A phenylalanine on a loop of the target, a cystatin domain-containing protein, stood beside a patch of leucines and isoleucines on the neighboring strands. Together they formed a hydrophobic surface bordered by lysines and glutamates, and a nanobody (VHH) was modelled against it.

Target sequence: MSLFVGGWSKFRAVEEEDLKVFNEAVGMLKGVDYKPLIVSTQVVAGTNFKFICNATSVTNPPHNYLAEIIVFKPLPCDEHNATITSINIIK

Starting nanobody: QLQLVESGGGLVQAGGSLRLSCTASGSAILMGWFRQGPGKEREFVASIIVDDGETYYVDSVKGRFTISRDNAKNTLYLQMNSLKSEDTAVYYCAAITSDDGDLQIHWGKGTRVTVSS

In silico complex, binder last:
Amino acid sequence: MSLFVGGWSKFRAVEEEDLKVFNEAVGMLKGVDYKPLIVSTQVVAGTNFKFICNATSVTNPPHNYLAEIIVFKPLPCDEHNATITSINIIK
Amino acid sequence: QLQLVESGGGLVQAGGSLRLSCTASGSAILMGWFRQGPGKEREFVASIIVDDGETYYVDSVKGRFTISRDNAKNTLYLQMNSLKSEDTAVYYCAAITSDDGDLQIHWGKGTRVTVSS
């Protein structure tokens, strides 16, 4: 099986299946509440998800910003959960 | 290059209203408003997803601010009601575009809102 890397899809609104992947990878994070808004995907050996999120820090005072979160979801046969590849603040 | 031009800022009494506008020269996938208050970092206020019109607001402005878009004019609005002194800031229009998955954020020059007590 050859490794295949596609291009990134057009950004679209987050849908329920995207939310499942997001929550699997990001749901355990503390300190910031992320709400994913739009998503782009890339076919690899699995799927990369690039989420753009509203972010609210759990601080006093709270900080509100946009963030990019990249999540990798492996192929179903690999039996690994989705994981965070990166989190970047959009400046 | 995508250009964003804000207008509608000004001086207003607490409890008053203002409507900000932002005209875009091209297409975006997400548009929004940020603000930078005196001595503060720029912070997110509200966003709208261009294709389906879904909106998000930070808690401090929910129920008082309404983000909307006129697709025909390619113009983003922020209706600000029940203004408080804490809302004093330079308000920036922002737009996110994407080229093959690479994000670009575009900023307007800002429009000043001053809320006097």

Every structure here was predicted, and each edit's effect was inferred from a model's assessment of the interface rather than measured. Residues are numbered sequentially along each chain, not by an antibody scheme, and all edits were made in the binder.

At the start, binder I29, S98 and L103 surrounded that phenylalanine, target F11. Binder L30, I49 and Y56 met target L37, while binder F34, F44 and I96 converged on target L66. Binder F44 also formed a backbone-to-backbone hydrogen bond with target N64, and binder I105 reached target I90 and K91.

## Candidate 1: I29V, I49T, D99Y

Together, I29V, I49T and D99Y ranked better than the start and became the running best. The shorter V29 still touched target F11 and I38, while T49 kept target I38 but let go of L37. Binder position 99 had no stable partner before or after, and binder L103 gained target K50. No single edit could be credited.

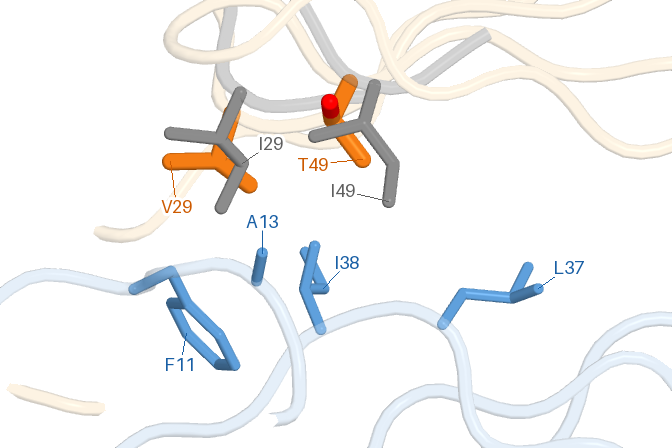
I29V and I49T, with old side chains in gray, new ones in orange, and target F11, A13, L37 and I38 in blue. These views use one predicted model apiece and draw its polar contacts as dashes; the text goes by what most predictions agree on, which may be fewer bonds.

## Candidate 2: T49L, D52I

The pair T49L and D52I ranked far lower and was dropped. Leucine reached target A13 as well as I38, while binder position 52 only grazed A13 in either form. Farther off, binder F44 lost its backbone bond to target N64 and its contacts with Y65 and L66, which may have outweighed the local gain.

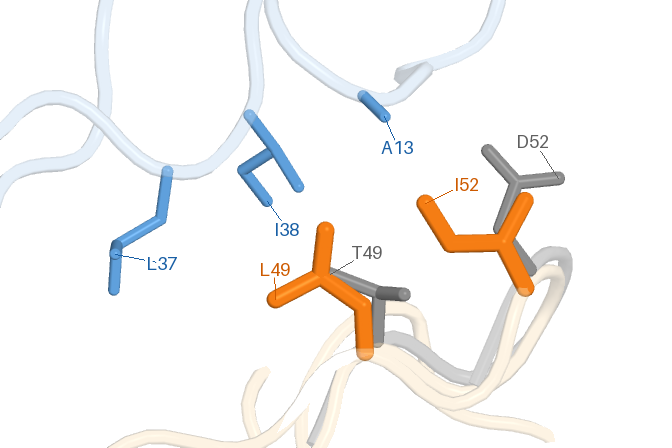
T49L and D52I beside target A13, L37 and I38.

## Candidate 3: S47M, L103Y, I105Y

With S47M, L103Y and I105Y, the nanobody was predicted to bind far more weakly, so none was kept. Methionine gained contact with target L37 and L66. However, binder L103 had touched target F11, K50, I52 and E68, and tyrosine kept only F11; binder Y105 kept target I90 but lost K91. The rings may have fitted poorly where branched aliphatic chains had sat.

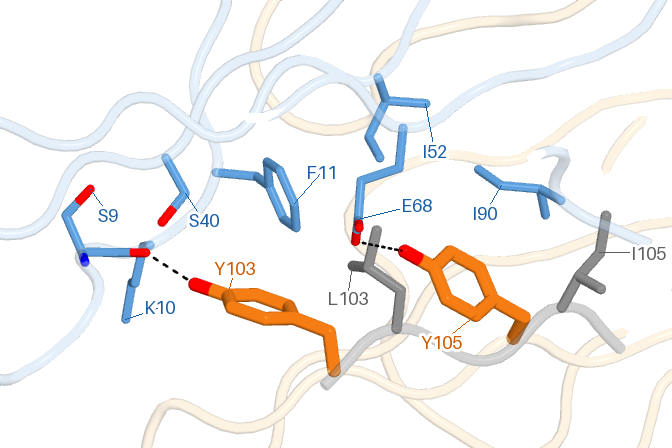
L103Y and I105Y among target residues including F11, I52, E68 and I90.

## Candidate 4: D52Y, G101F

D52Y with G101F ranked worse and was set aside. Tyrosine rested against target A13, and phenylalanine added target W8 and S9 while preserving the backbone hydrogen bond to target K50. Yet the pose shifted, breaking the bond from binder F44 to target N64 and a salt bridge from binder D51 to target K10. The added bulk apparently came at the expense of the original seating.

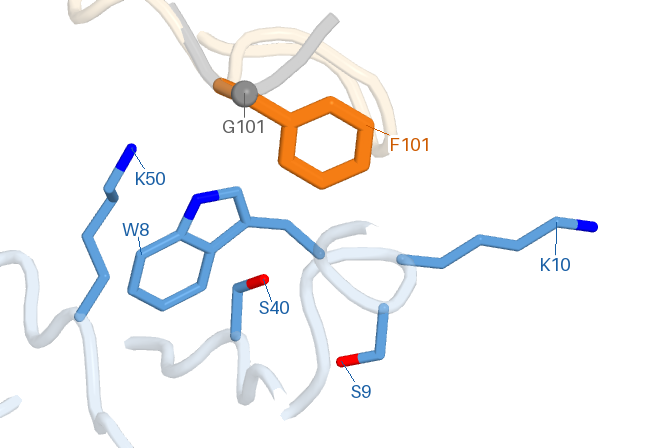
G101F near target W8, S9, K10, S40 and K50.

## Candidate 5: E54R

E54R was predicted to be helpful and joined the running best. Glutamate had found no lasting partner, whereas arginine lay against target A13 and hydrogen-bonded to the backbone of target V14. Arginine carries hydrogen-bond donors at the end of a long, partly nonpolar chain, which plausibly suited both tasks. Elsewhere, binder L30 gained target I38, while binder I96 and L103 lost target I52 and K50, respectively.

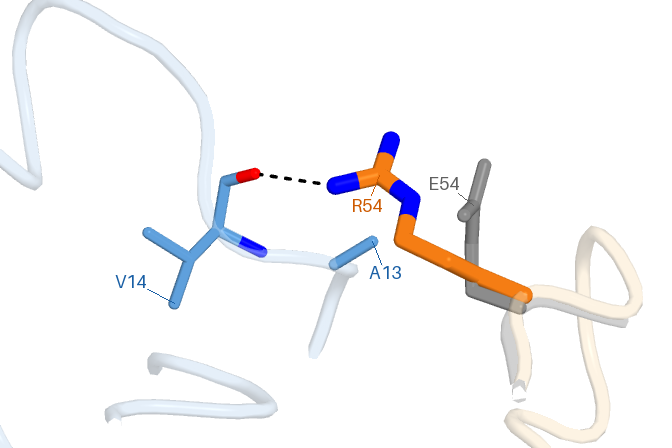
E54R beside target A13 and V14.

## Candidate 6: D52T, R54Y, Y56D

Combining D52T, R54Y and Y56D made binding far less likely, by the model, and the running best stood. Binder position 52 stayed marginal, and Y54 lost the bond to target V14. Binder D56 formed a salt bridge with target K35 and kept L37, but gave up tyrosine's packing and hydrogen bond with target N54. The new charge pair seemingly could not repay these losses.

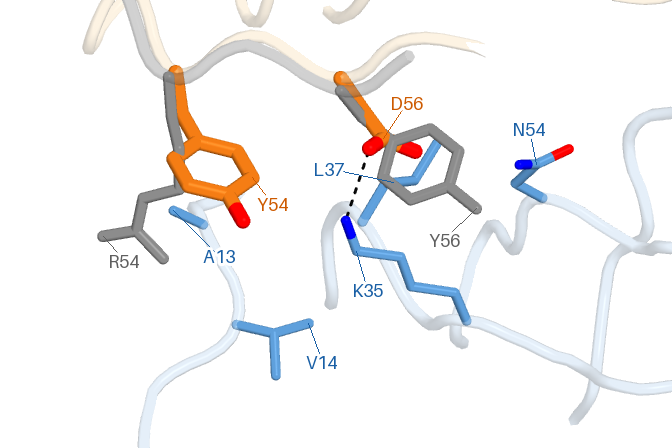
Y56D and R54Y with target A13, V14, K35, L37 and N54.

## Candidate 7: Y56M

On its own, Y56M ranked far worse and was discarded. Methionine still touched target K35 and L37 but no longer touched or hydrogen-bonded to target N54. Binder F44 also lost its backbone bond to target N64 and its contacts with Y65 and L66, suggesting that the tyrosine helped seat the neighboring part of the interface.

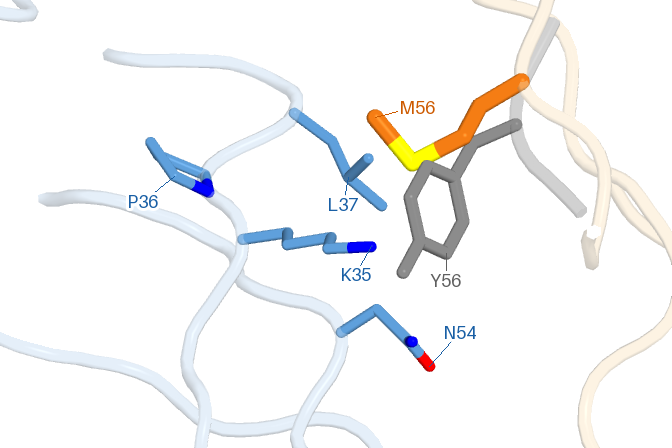
Y56M against target K35, P36, L37 and N54.

## Candidate 8: Y56W

Y56W ranked lower, so tyrosine stayed. Tryptophan held target L37 but lost K35 and N54, and the bond from binder F44 to target N64 again disappeared. Aromaticity alone was evidently insufficient: this spot seemed to favor tyrosine's particular size and hydrogen-bonding hydroxyl.

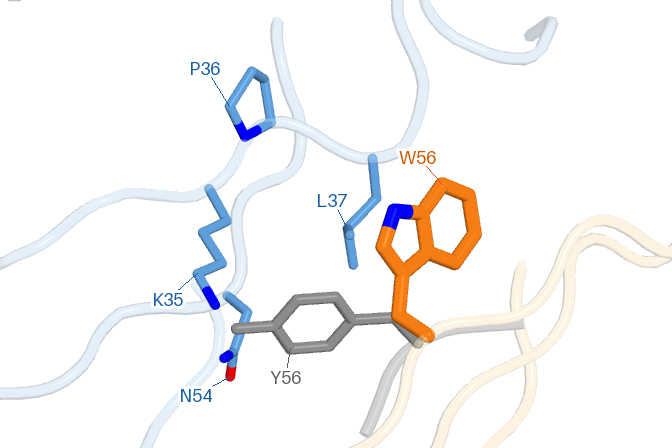
Y56W against target K35, P36, L37 and N54.

## Candidate 9: V29I, D100L

V29I and D100L were jointly predicted to be harmful and were not carried forward. The restored isoleucine touched target F11 and I38 just as valine had, and binder position 100 only brushed target W8 either way. Binder L30 lost target I38, while binder I96 gained target I52. These small changes did not clearly explain the result.

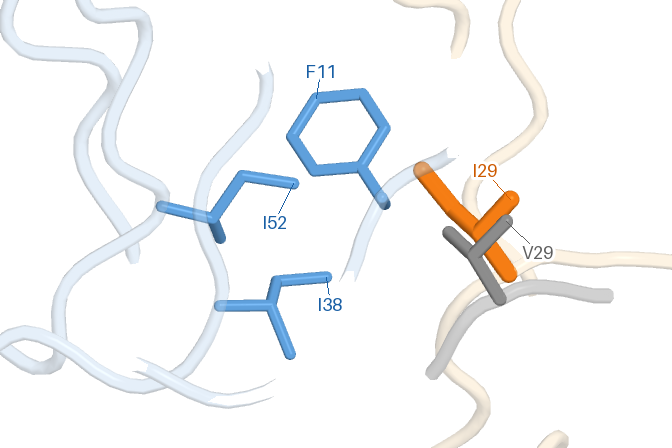
V29I beside target F11, I38 and I52.

## Candidate 10: D51G, L103A, I105D

The candidate carrying D51G, L103A and I105D ranked far below the running best and was dropped. The model could not place it reliably, so no new contacts could be read. Binder D51 had only skimmed target F11, but binder L103 had covered target F11, I52 and E68, and binder I105 had met target I90 and K91. Removing so much nonpolar surface was a plausible cause.

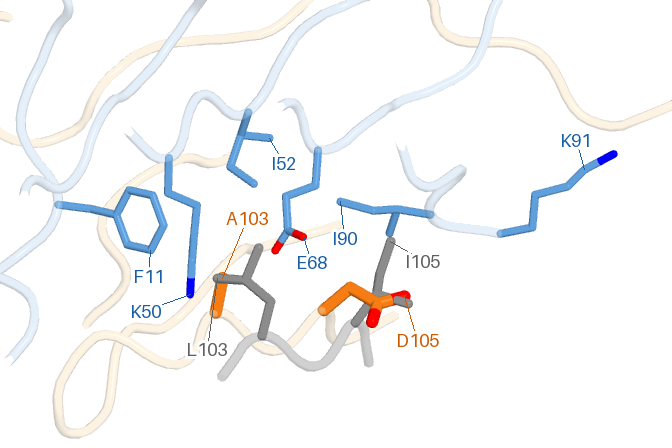
L103A and I105D with target F11, K50, I52, E68, I90 and K91.

## Candidate 11: T49R, I105V

T49R plus I105V was predicted to bind much more weakly, and neither edit was retained. Arginine added target A13 and a hydrogen bond to the backbone of target L37, but binder R54 lost its hold on target A13 and V14. The arginines may have competed for space or repelled each other. The shorter V105 also lost target K91, which binder W107 picked up, so the blame could not be assigned.

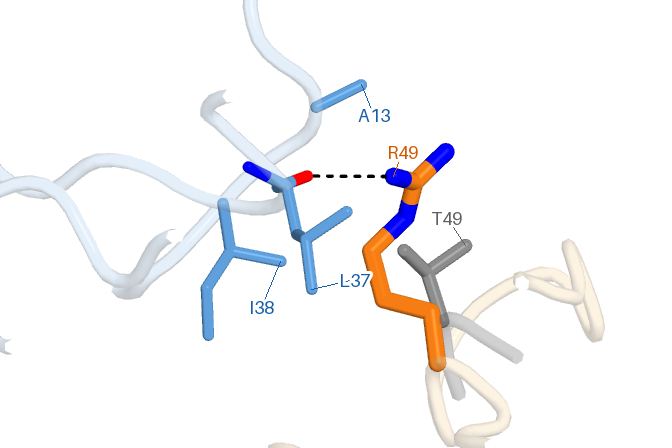
T49R near target A13, L37 and I38.

## Candidate 12: T49L

T49L alone ranked about the same, and the running best kept threonine. Leucine added target A13 to the contact with I38, while binder V29 lost target I38. This apparently harmless exchange pointed to D52I, or the pairing, as the trouble in candidate 2, although that design had lacked binder R54.

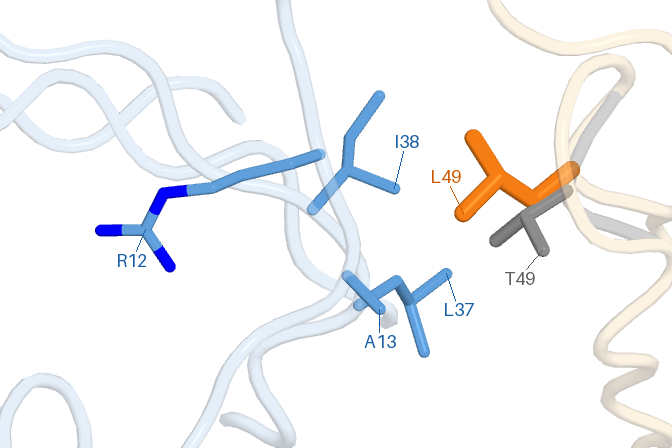
T49L near target R12, A13, L37 and I38.

## Candidate 13: I96E

By the model, I96E left the nanobody far less likely to bind, and it was rejected. Isoleucine had made only light contact with target I52 and L66, yet with glutamate no trustworthy arrangement of the complex emerged. A carboxylate is costly to strip of water, and this hydrophobic patch probably offered nothing in return.

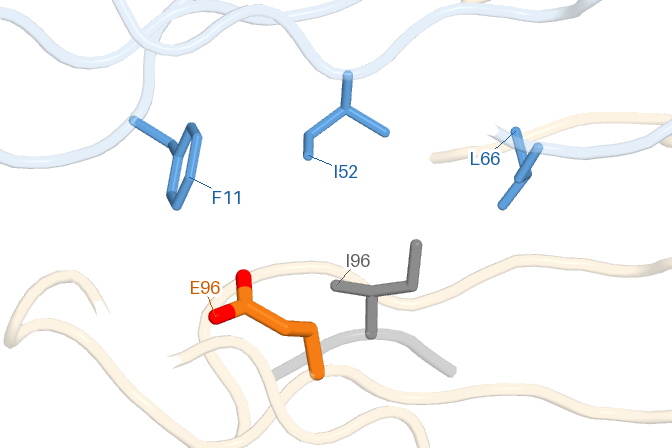
I96E with target F11, I52 and L66.

## Candidate 14: R54H

R54H ranked far lower, leaving arginine in place. Histidine preserved the contact with target A13 but not the hydrogen bond to the backbone of target V14. Glutamate and tyrosine had also lacked that bond, which supported the inference that arginine's reach and donor groups mattered here.

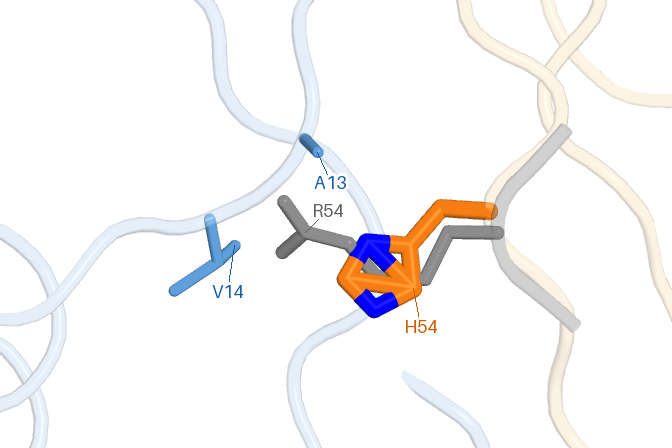
R54H beside target A13 and V14.

## Candidate 15: L30I

L30I was predicted to be very harmful and was not kept. Isoleucine retained target I38 and added target I52, but binder R54 lost its bond to target V14. Branching closer to the backbone may have nudged the binder's loops, though the contacts only partly explained so large a drop.

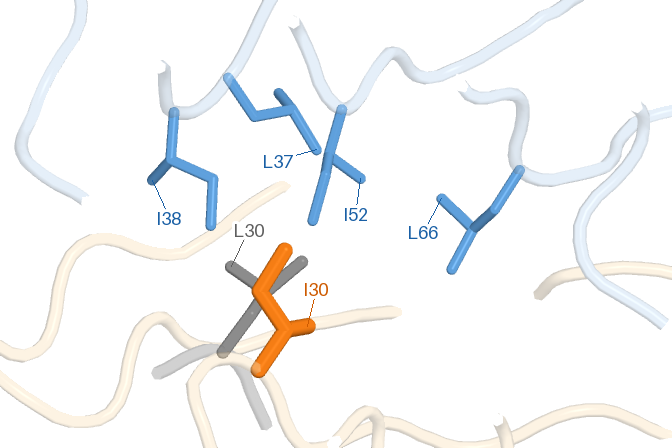
L30I among target L37, I38, I52 and L66.

## Candidate 16: G101S, L103A

G101S with L103A ranked worse, and the running best was unchanged. Serine kept the backbone bond to target K50, and alanine still touched target F11 and I52 but not E68. Binder T49, R54 and S98 lost their packing with target I38, A13 and F11, respectively. Alanine may have been too small, or serine may have restricted a loop that relied on glycine's flexibility.

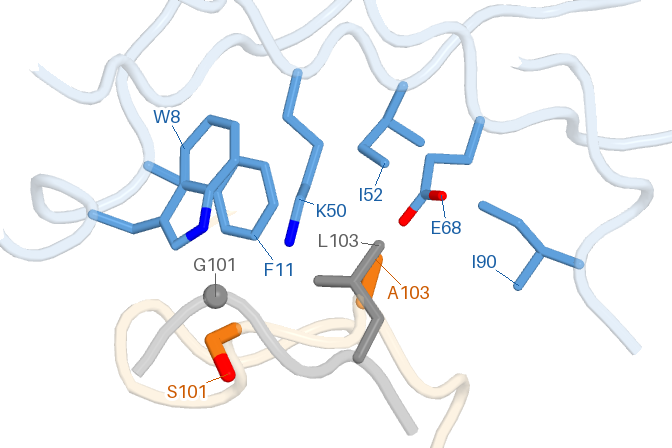
L103A and G101S with target residues including W8, F11, K50, I52 and E68.

## Candidate 17: L103V, Q104E

With L103V and Q104E, the nanobody was predicted to bind more tightly, and both edits were kept. Valine held target F11 and I52 while releasing E68, suggesting that this last contact was dispensable. Binder position 104 had no consistent partner in either form. Binder R54 gained a salt bridge with target E15, although binder D52 now lay near that same negative charge. The edits' separate contributions remained unknown.

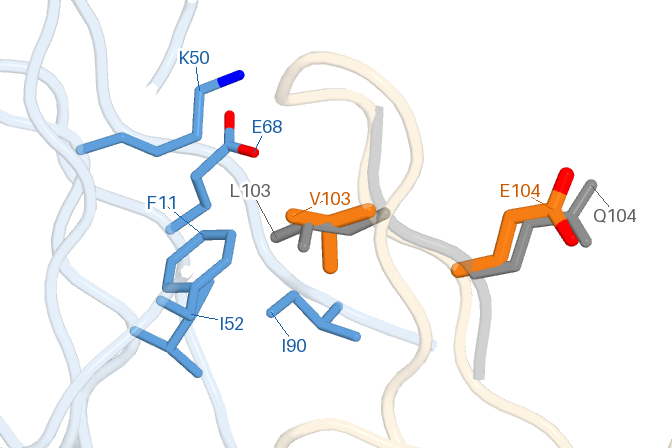
L103V and Q104E with target F11, K50, I52, E68 and I90.

## The resulting design

Candidate 17 was the overall best. Carrying I29V, I49T, E54R, D99Y, L103V and Q104E, it ranked far better than the start, and its interface was predicted with confidence.

Final nanobody: QLQLVESGGGLVQAGGSLRLSCTASGSAVLMGWFRQGPGKEREFVASITVDDGRTYYVDSVKGRFTISRDNAKNTLYLQMNSLKSEDTAVYYCAAITSYDGDVEIHWGKGTRVTVSS

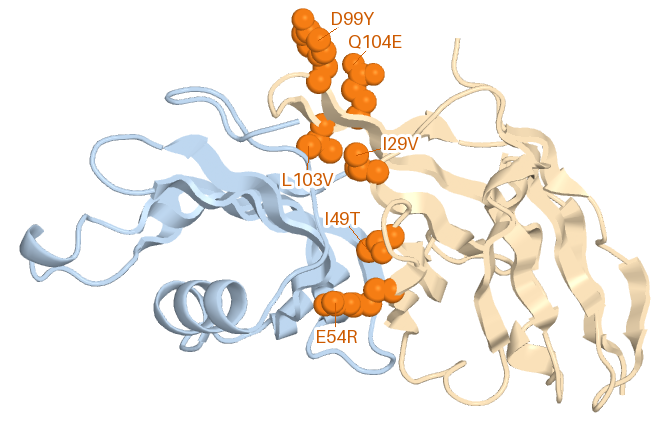
The whole final complex, with the target in pale blue, the binder in pale orange and side chains that differ from the start as orange spheres.

The predictions favored modest aliphatic side chains over the target's hydrophobic center: binder V29 and V103 at target F11, with V103 also at target I52, binder L30 at target I38, binder I96 at target L66, and binder I105 at target I90 and K91. Binder position 49 accepted threonine or leucine against target I38. Binder F34 and F44, never edited, covered target L66, and loss of F44's backbone bond to target N64 repeatedly accompanied a lower rank.

Around that center, the predictions favored specific hydrogen bonds: tyrosine at binder position 56 for target N54, arginine at binder position 54 for the backbone of target V14 and the charge of E15, and the backbone of binder G101 for target K50. They disfavored a negative charge at binder position 96, isoleucine at 30, and every replacement tried for binder Y56 or R54. With less certainty, because the edits came in groups, they also disfavored aromatic rings at binder positions 101, 103 and 105, alanine at 103, valine or aspartate at 105, arginine at 49, and replacing D52. An added contact was generally a poor trade when it came with the loss of these hydrogen bonds.